# Substitutions in a nanobody against a bacterial DUF2188 protein

The target was a bacterial DUF2188 domain-containing protein.

Target sequence: MPYEVYLYSIPKVSDDGKQSIPGPDSKRQEFASVDQARSFVNENKDKYDRIVLMESGGDGQKVVERYVDGNQA

Starting nanobody, numbered sequentially rather than by an antibody scheme: QVQLQESGGGLVQAGGSLRLSCAASGTIYSINEMGWYRQAPGKEREFVAAIERSRRTFYADSVKGRFTISRDNAKNTVYLQMNSLKPEDTAVYYCAVEIRRSPGGPSYFYWGQGTQVTVSS

Co-folded model of the target and the binder:
Amino acid sequence: MPYEVYLYSIPKVSDDGKQSIPGPDSKRQEFASVDQARSFVNENKDKYDRIVLMESGGDGQKVVERYVDGNQA
Amino acid sequence: QVQLQESGGGLVQAGGSLRLSCAASGTIYSINEMGWYRQAPGKEREFVAAIERSRRTFYADSVKGRFTISRDNAKNTVYLQMNSLKPEDTAVYYCAVEIRRSPGGPSYFYWGQGTQVTVSS
Repeated sequence: MPYEVYLYSIPKVSDDGKQSIPGPDSKRQEFASVDQARSFVNENKDKYDRIVLMESGGDGQKVVERYVDGNQA
Repeated sequence: QVQLQESGGGLVQAGGSLRLSCAASGTIYSINEMGWYRQAPGKEREFVAAIERSRRTFYADSVKGRFTISRDNAKNTVYLQMNSLKPEDTAVYYCAVEIRRSPGGPSYFYWGQGTQVTVSS
């Protein structure tokens, strides 16, 4: 499948600096089309701190879209 | 062409430490994100840590407090200091580096060949 999405969360630190507040586990998924991959990104962009949509099929994996803290970057 | 050379893996007892390195060479205009992923047998590749050009860092919950990622921009090299290693850290570790090959061009992620880390109990 030529499209791949990686999603990561950054553990948050409480205001007093003493607790780690967990986010969802990192996730990786492959897709046959960019439209399927974008739908998956849109479903998850509010849940993960970092999302990278990549296209395989040549030299390296081309970055198609990136989201940082829910905003396209 | 871009090449990634990983090193520093091996066998270590639980509670021990290892330092992984990954150097990028070839056609490189700039490097944005550098990071580490790992894959245990029969499992999906999972995120471990990443560091941006700004040196902002990200860690998976399972390694936070034990692993430290850093980068040397003069050498195009990323490091992973792994302390307090546990048997569940056993995996092949892959570096991944986001490289722009030319001004104004797209970014690409490149993956290393992997280095084995084995933590015995």

Nothing here was measured: the structures and the effects on binding are all computational predictions.

Round 1. Judged against the starting design, the first incumbent, E52W/F58L/S107N/F109E greatly diminished predicted binding. The nanobody's E52 had formed a salt bridge with target R50, and its F58 had packed against target I10 and R50. In CDR3, S107 and F109 had made backbone hydrogen bonds to target V63 and Q61, with the F109 ring lying on target V52, M54 and V63. The variant could not be placed reliably, but losing a charge pair while putting a carboxylate on a hydrophobic patch was plausibly costly.

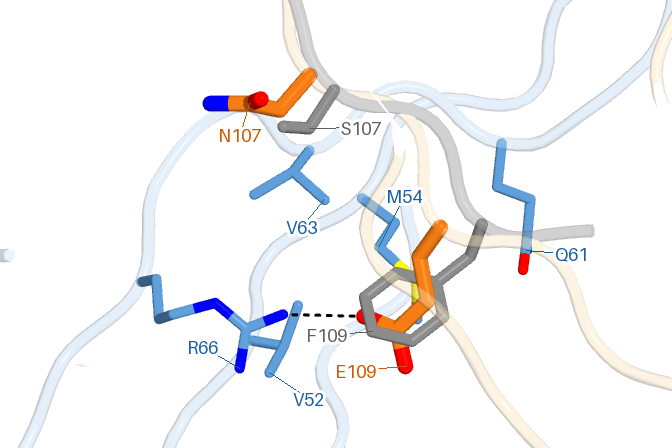
F109E and S107N near target V52, M54, Q61, V63 and R66, with old side chains gray, new ones orange and target residues blue. Throughout, dashed lines are the polar contacts of just the one model drawn; the discussion ignores those that don't recur across predictions.

Round 2. Once F58S/Y59D/F109L was in the sequence, predicted affinity was lower. Serine offered little to replace the packing of F58 on target I10 and R50, whereas Y59 had only grazed target S9 and P11. Leucine kept position 109 hydrophobic, though with a different shape. With no dependable model of the complex, I could not apportion the loss.

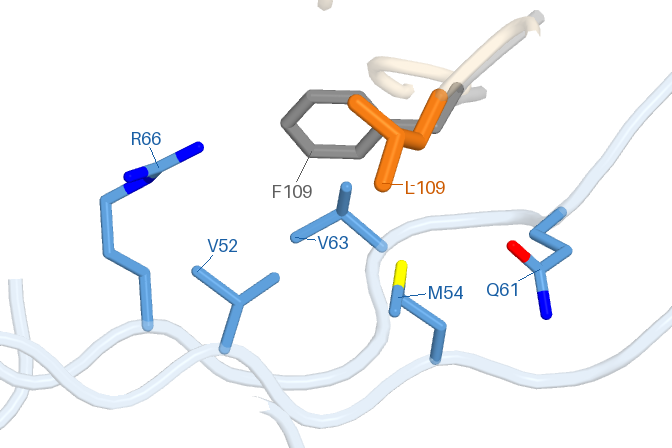
F109L beside target V52, M54, Q61, V63 and R66.

Round 3. The Y108N/F109W variant was predicted to bind worse than the incumbent. Y108 had rested against target Q61 and K62, whose long side chains offer a ring some aliphatic surface. Asparagine would cover less of it, and tryptophan may have been too bulky for the F109 site, though the variant's position was too uncertain to confirm either idea.

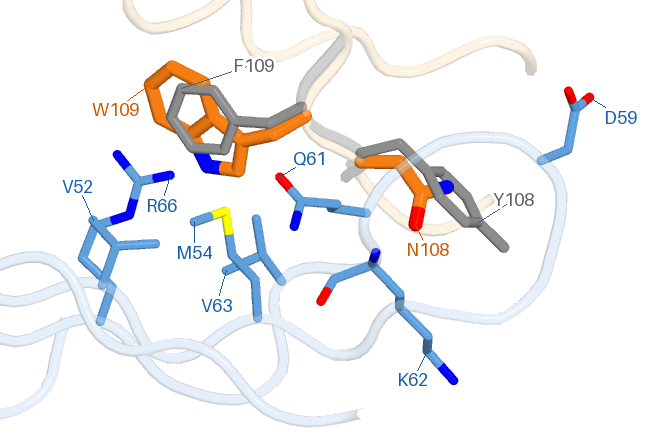
F109W and Y108N, overlaid on the incumbent's pose, with target V52, M54, Q61, K62 and V63.

Round 4. Modelled binding after F58D/E98W/S107D/F109S was much weaker. E98 had packed on target V63 and formed a salt bridge with target R66, which tryptophan could not reproduce. Both phenylalanines also gave way to small polar residues, presumably stripping hydrophobic cover from around target I10 and M54. No convincing binding arrangement emerged.

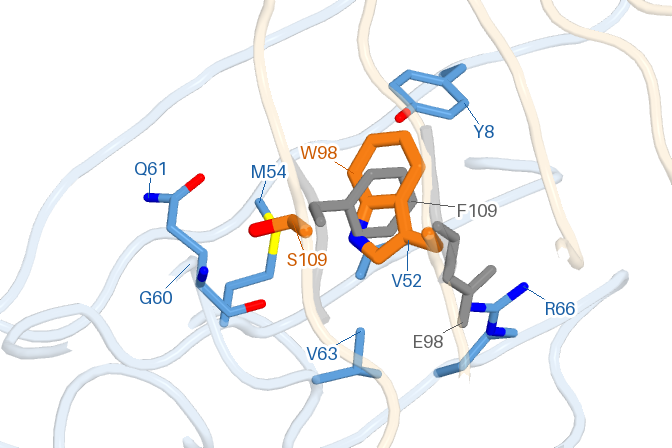
F109S and E98W, overlaid on the incumbent's pose, near target V52, M54, V63 and R66.

Round 5. Relative to the incumbent, E33R/F58L/Y59H/F109Y sharply reduced predicted binding. E33 in CDR1 had paired with target R50, so arginine would bring like charges together, and tyrosine added a hydroxyl to a ring that had sat among nonpolar target side chains. The packing at 58 and the glancing contact at 59 were altered too, and the unresolved complex left the cause open.

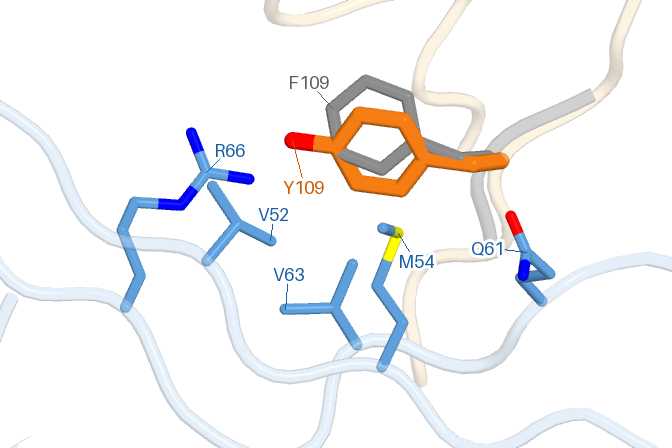
F109Y, overlaid on the incumbent's pose, beside target V52, M54 and V63.

Round 6. With F58A/R101K/Y108K/Y110E in place, computed affinity was far lower. Alanine removed the ring that had covered target I10 and R50. In CDR3, R101 had made a salt bridge with target D59, Y110 had packed on target D59 and G60, and Y108 had lain against target Q61 and K62. The model settled on no clear pose, but I suspected repulsion, since E110 would face an aspartate and K108 a lysine.

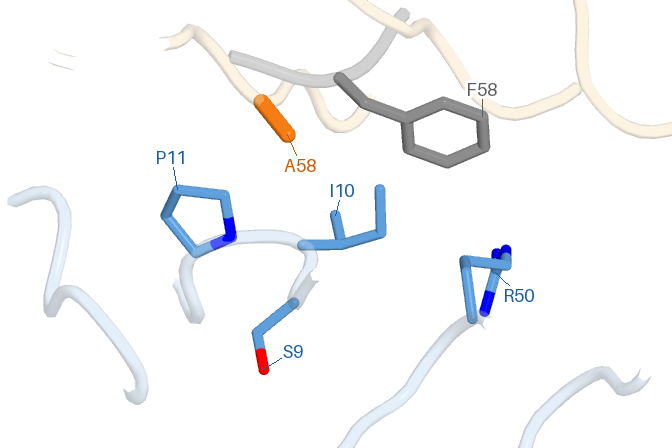
F58A with target S9, I10, P11 and R50.

Round 7. The F58R/E98D/Y108W/F109T variant bound much worse in the prediction, and its new contacts could not be established. Arginine at 58 would sit by target R50, while aspartate at 98 kept the charge but shortened the reach toward target R66. Tryptophan enlarged the ring against target Q61 and K62, and threonine probably covered less of target M54 and V63 than F109 had.

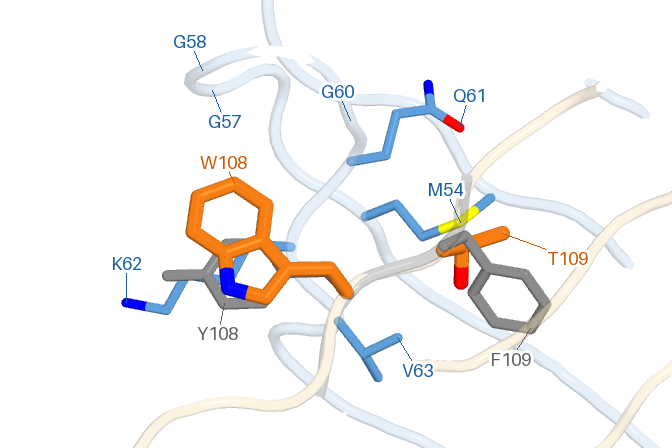
Y108W and F109T near target M54, G60, Q61, K62 and V63.

Round 8. Predicted binding after N32Y/Y59V/E98Y/F109Q was weaker. N32 had only brushed target R66, and Y59 was similarly peripheral. The likelier costs were losing the E98 salt bridge to target R66 and putting a polar amide where F109 had packed, although there was no trustworthy pose to check this against.

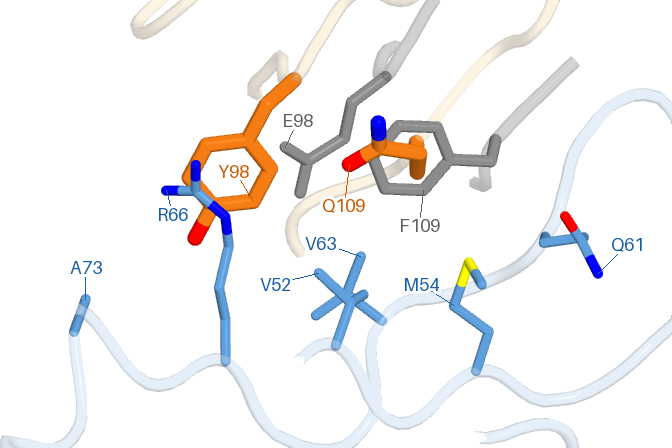
F109Q and E98Y near target V52, M54, V63 and R66.

Round 9. Compared with the incumbent, F58H/S107Q diminished predicted binding, and the complex was poorly defined. Histidine kept a ring at 58, but a more polar one, perhaps a poor partner for target I10. S107 had packed on target V63 and hydrogen-bonded to it through the backbone, which glutamine could in principle also do, so the old contacts said little about that substitution.

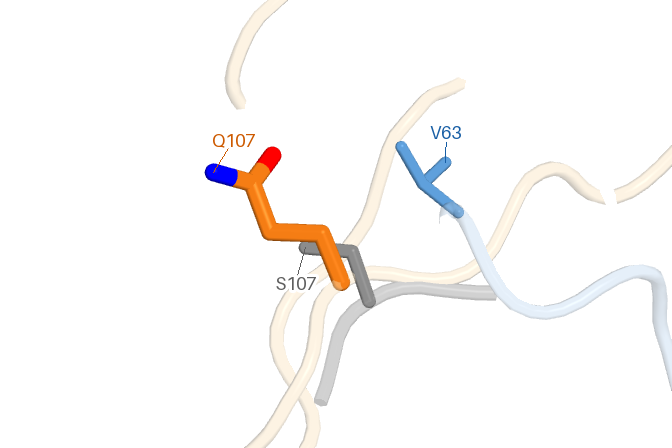
S107Q beside target V63.

Round 10. Once F58I/S107K/F109M was introduced, predicted affinity was higher, and this design became the incumbent. I58 kept the packing on target I10 and R50 and added target Y8. K107 preserved the packing and backbone hydrogen bond with target V63. M109 held on to target M54 and the backbone bond to target Q61, but gave up target V52 and V63. Elsewhere, Y110 gained hydrogen bonds to the side chain and backbone of target D59, and E33 lost its salt bridge to target R50. Neither aromatic ring was therefore essential. Branched isoleucine and flexible methionine may have seated better, but no substitution could be credited alone.

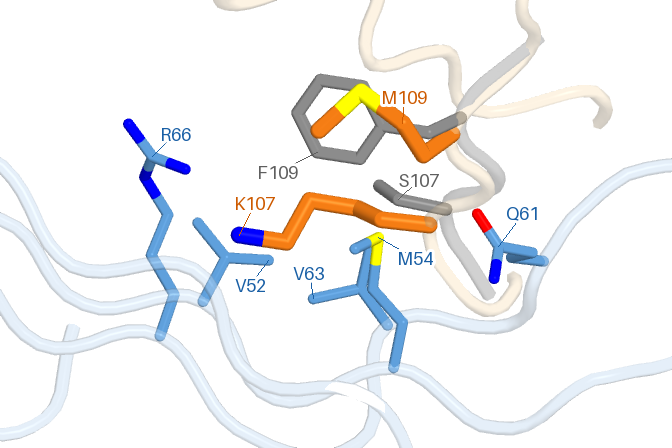
F109M and S107K with target V52, M54, Q61, V63 and R66.

Round 11. The A50V/E52L variant was predicted to bind worse than the new incumbent. The nanobody's A50 had made only slight contact with target Y8, and valine may have crowded that spot. Leucine could not maintain the E52 salt bridge to target R50, perhaps a greater loss now that E33 no longer shared that arginine. The variant had no reliable pose.

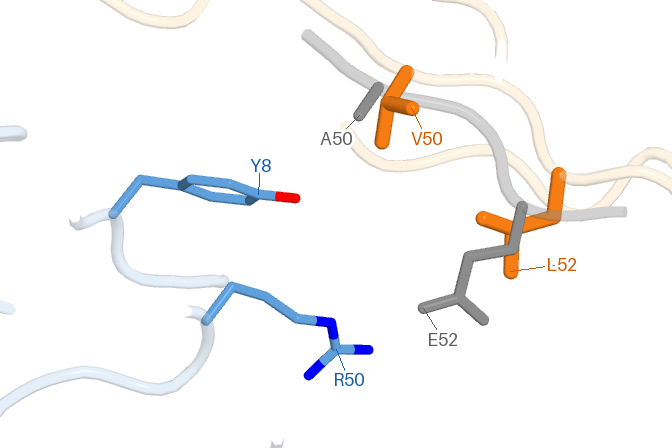
E52L and A50V with target Y8 and R50.

Round 12. Binding after E33S/R56K was computed to be far weaker. In the incumbent, E33 hydrogen-bonded to target Y8 and paired with target R66. R56, which had bridged to target D69 in the starting design, now lay near the like charge of target R50. Serine dropped the acidic group and lysine kept the positive charge, but without a credible complex I could not say which mattered.

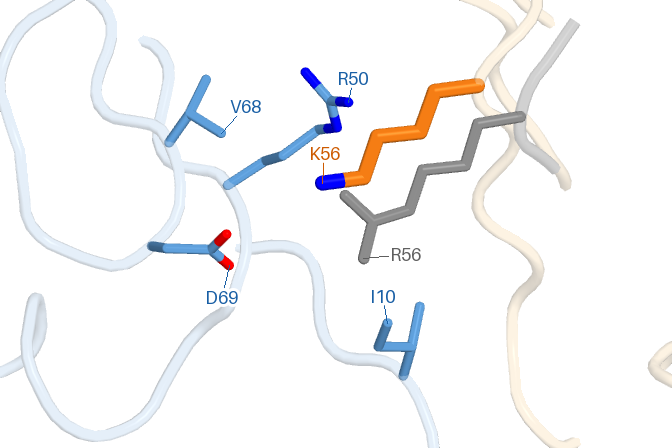
R56K near target I10, R50, V68 and D69.

Round 13. Judged against the incumbent, K107L/Y108F left predicted binding about unchanged, and it was not carried forward. L107 made the same backbone bond and packing with target V63, and F108 still lay on target Q61 and K62, suggesting that neither the lysine's charge nor the tyrosine's hydroxyl was essential. E33 regained its salt bridge to target R50, while E44 lost its bridge to target R28 and E98 its packing on target V63.

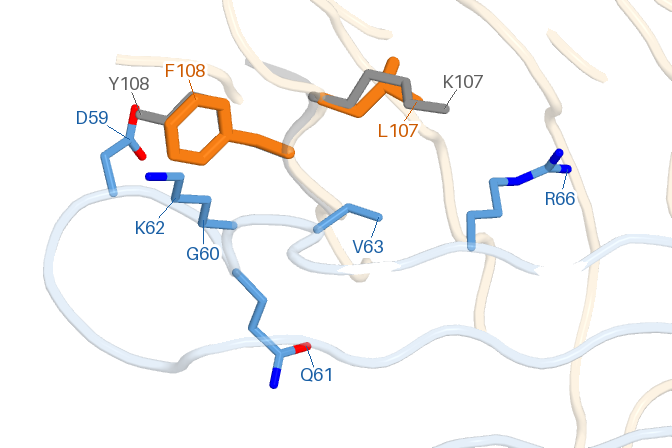
Y108F and K107L beside target Q61, K62, V63 and R66.

Round 14. With Y59T/E98D/Y108M in the sequence, predicted affinity was much lower. Y59 had hardly touched the target, but E98 had packed on target V63 and R66 and paired with the latter. As in round 7, aspartate may have been too short. Methionine also removed the ring against target Q61 and K62, and the uncertain pose did not separate these effects.

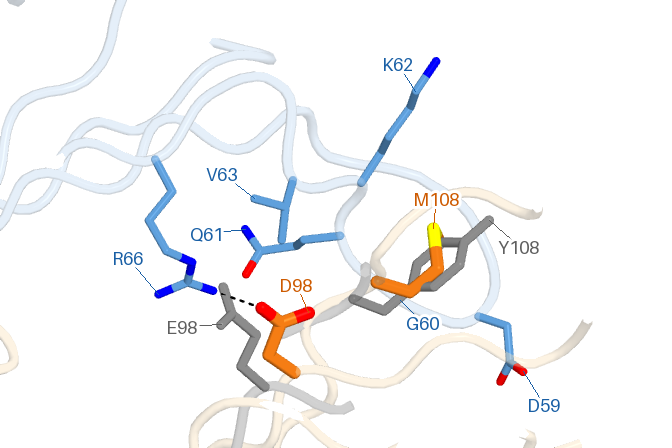
Y108M and E98D near target Q61, K62, V63 and R66.

Round 15. The E33N/R53D variant was predicted to bind better and became the incumbent. The contacts did not explain this. N33 gave up the hydrogen bond to target Y8 and the salt bridge to target R66, which it now only skimmed, and position 53 had no persistent contact before or after. R53D might have improved the broader electrostatics near the target's arginines, but that was conjecture. The loss in round 12 evidently did not mean that 33 had to be acidic.

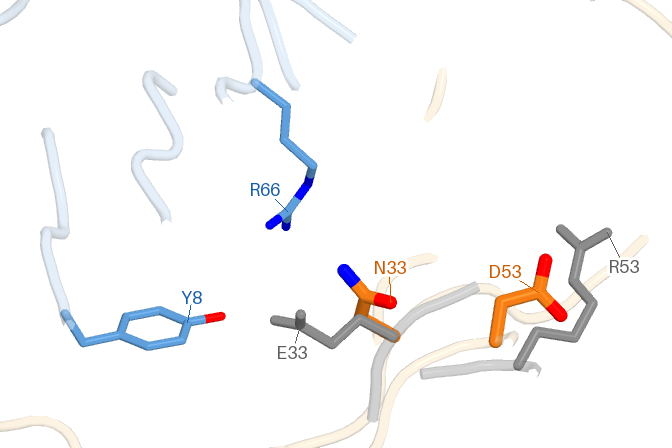
E33N and R53D, with target Y8 and R66.

Round 16. Modelled binding after E52M/I58L/K107Q was much weaker, with no well-defined complex. Methionine removed the salt bridge to target R50, as had the other substitutions at 52. Leucine moved the branch point of the side chain packed on target Y8, I10 and R50, possibly spoiling the fit. Glutamine replaced a lysine that lay on target V63 close to target R66, and any relief of repulsion there did not rescue the variant.

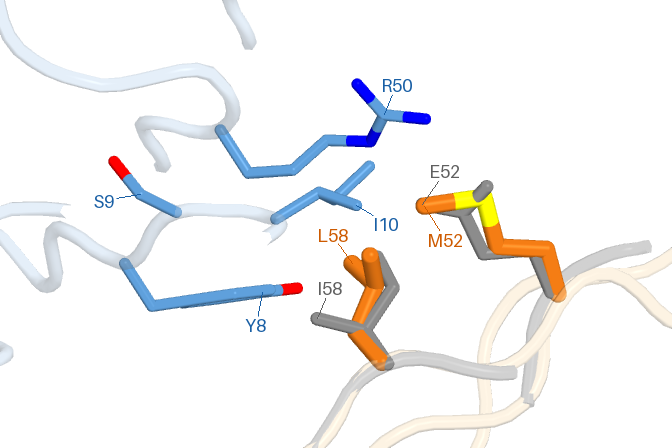
I58L and E52M, overlaid on the incumbent's pose, with target Y8, S9, I10 and R50.

Round 17. Against the incumbent, A50I/I58Y greatly diminished predicted binding. The nanobody's A50 and I58 both packed on target Y8 at this stage, and both were enlarged. Crowding around that ring would fit this result and round 11, though it remained an inference because the variant could not be positioned with confidence.

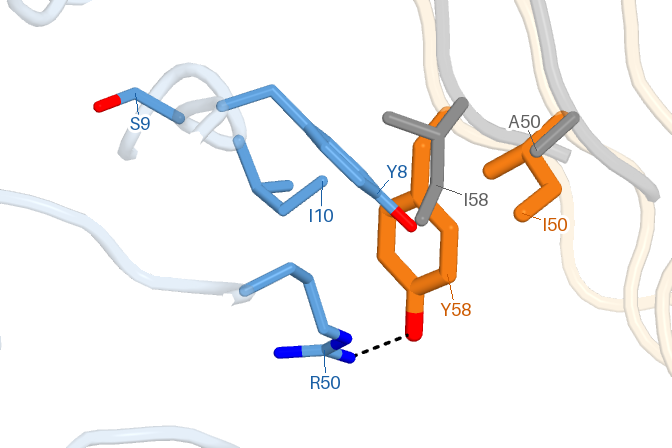
I58Y and A50I with target Y8, S9, I10 and R50.

Round 18. Once N32L/R55G/Y59V/I99V was in the sequence, predicted affinity was higher, and the substitutions were kept. Positions 32, 55 and 99 had no lasting target contact in either design, and position 59 merely traded a light touch on target S9 for one on target P11. The gains appeared at framework D61, which picked up packing on target P11 and a hydrogen bond to the backbone of target G23. The effect was probably indirect, perhaps through a resettling of CDR2. Y59V had also been in the weaker variant of round 8, so its own contribution was unclear.

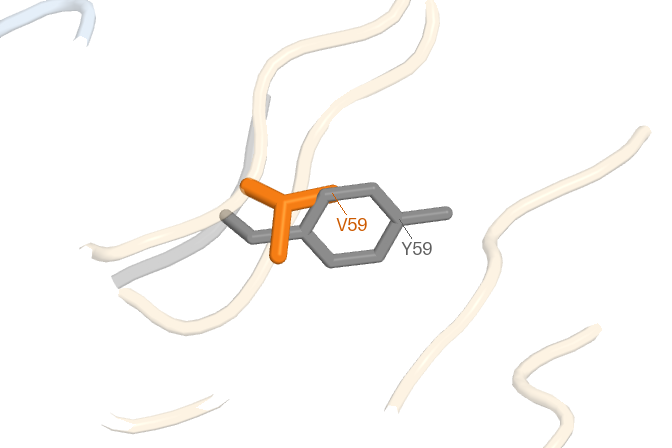
Y59V, with no target residue close enough to be drawn.

The round 18 design was the best overall, carrying N32L/E33N/R53D/R55G/F58I/Y59V/I99V/S107K/F109M. It was predicted to bind far better than the starting nanobody, with moderate confidence in the modelled interface.

Final sequence: QVQLQESGGGLVQAGGSLRLSCAASGTIYSILNMGWYRQAPGKEREFVAAIEDSGRTIVADSVKGRFTISRDNAKNTVYLQMNSLKPEDTAVYYCAVEVRRSPGGPKYMYWGQGTQVTVSS

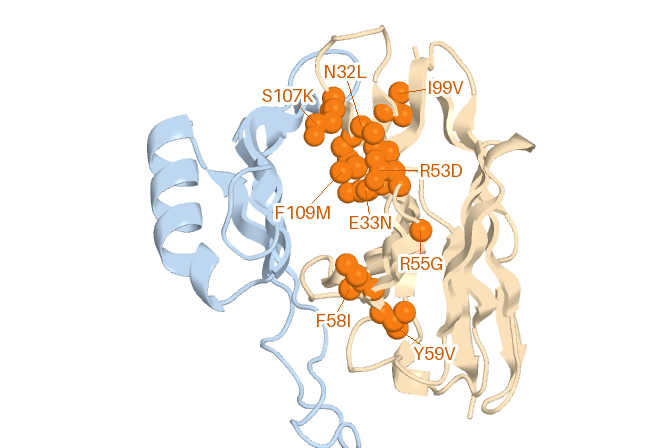
The whole final complex, with the target pale blue, the nanobody pale orange and side chains that differ from the start as orange spheres.

For this target, the predictions favored a CDR3 that paired through its backbone with target Q61 and V63, using positions 109 and 107. Methionine at 109, against target M54, was in the best design, and position 107 accommodated serine, lysine or leucine. An aromatic residue of tyrosine or phenylalanine size was preferred at 108, against target K62, while R101 and Y110 held target D59. In CDR2, the favored arrangement was isoleucine at 58, on target Y8, I10 and R50, with a small alanine at 50. Glutamates at 52 and 98 met target R50 and R66, whereas position 33 could do without its charge.

The framework carried much of the remaining interface, although these contacts were never tested by substitution. Y37, R45 and W111 packed on target Y6, F47 lay on target Y8, E44 paired with target R28, and D61 and K64 engaged the target loop around P11 and S20 to G23.

The predictions argued against removing the acid at 52, shortening or replacing the glutamate at 98, enlarging position 50, and putting polar or charged side chains at 58 or 109. Hydrophobicity alone did not secure those last two sites, since leucine at either appeared only in variants predicted to be weaker. Every round combined substitutions, so these preferences remain inferences from combinations.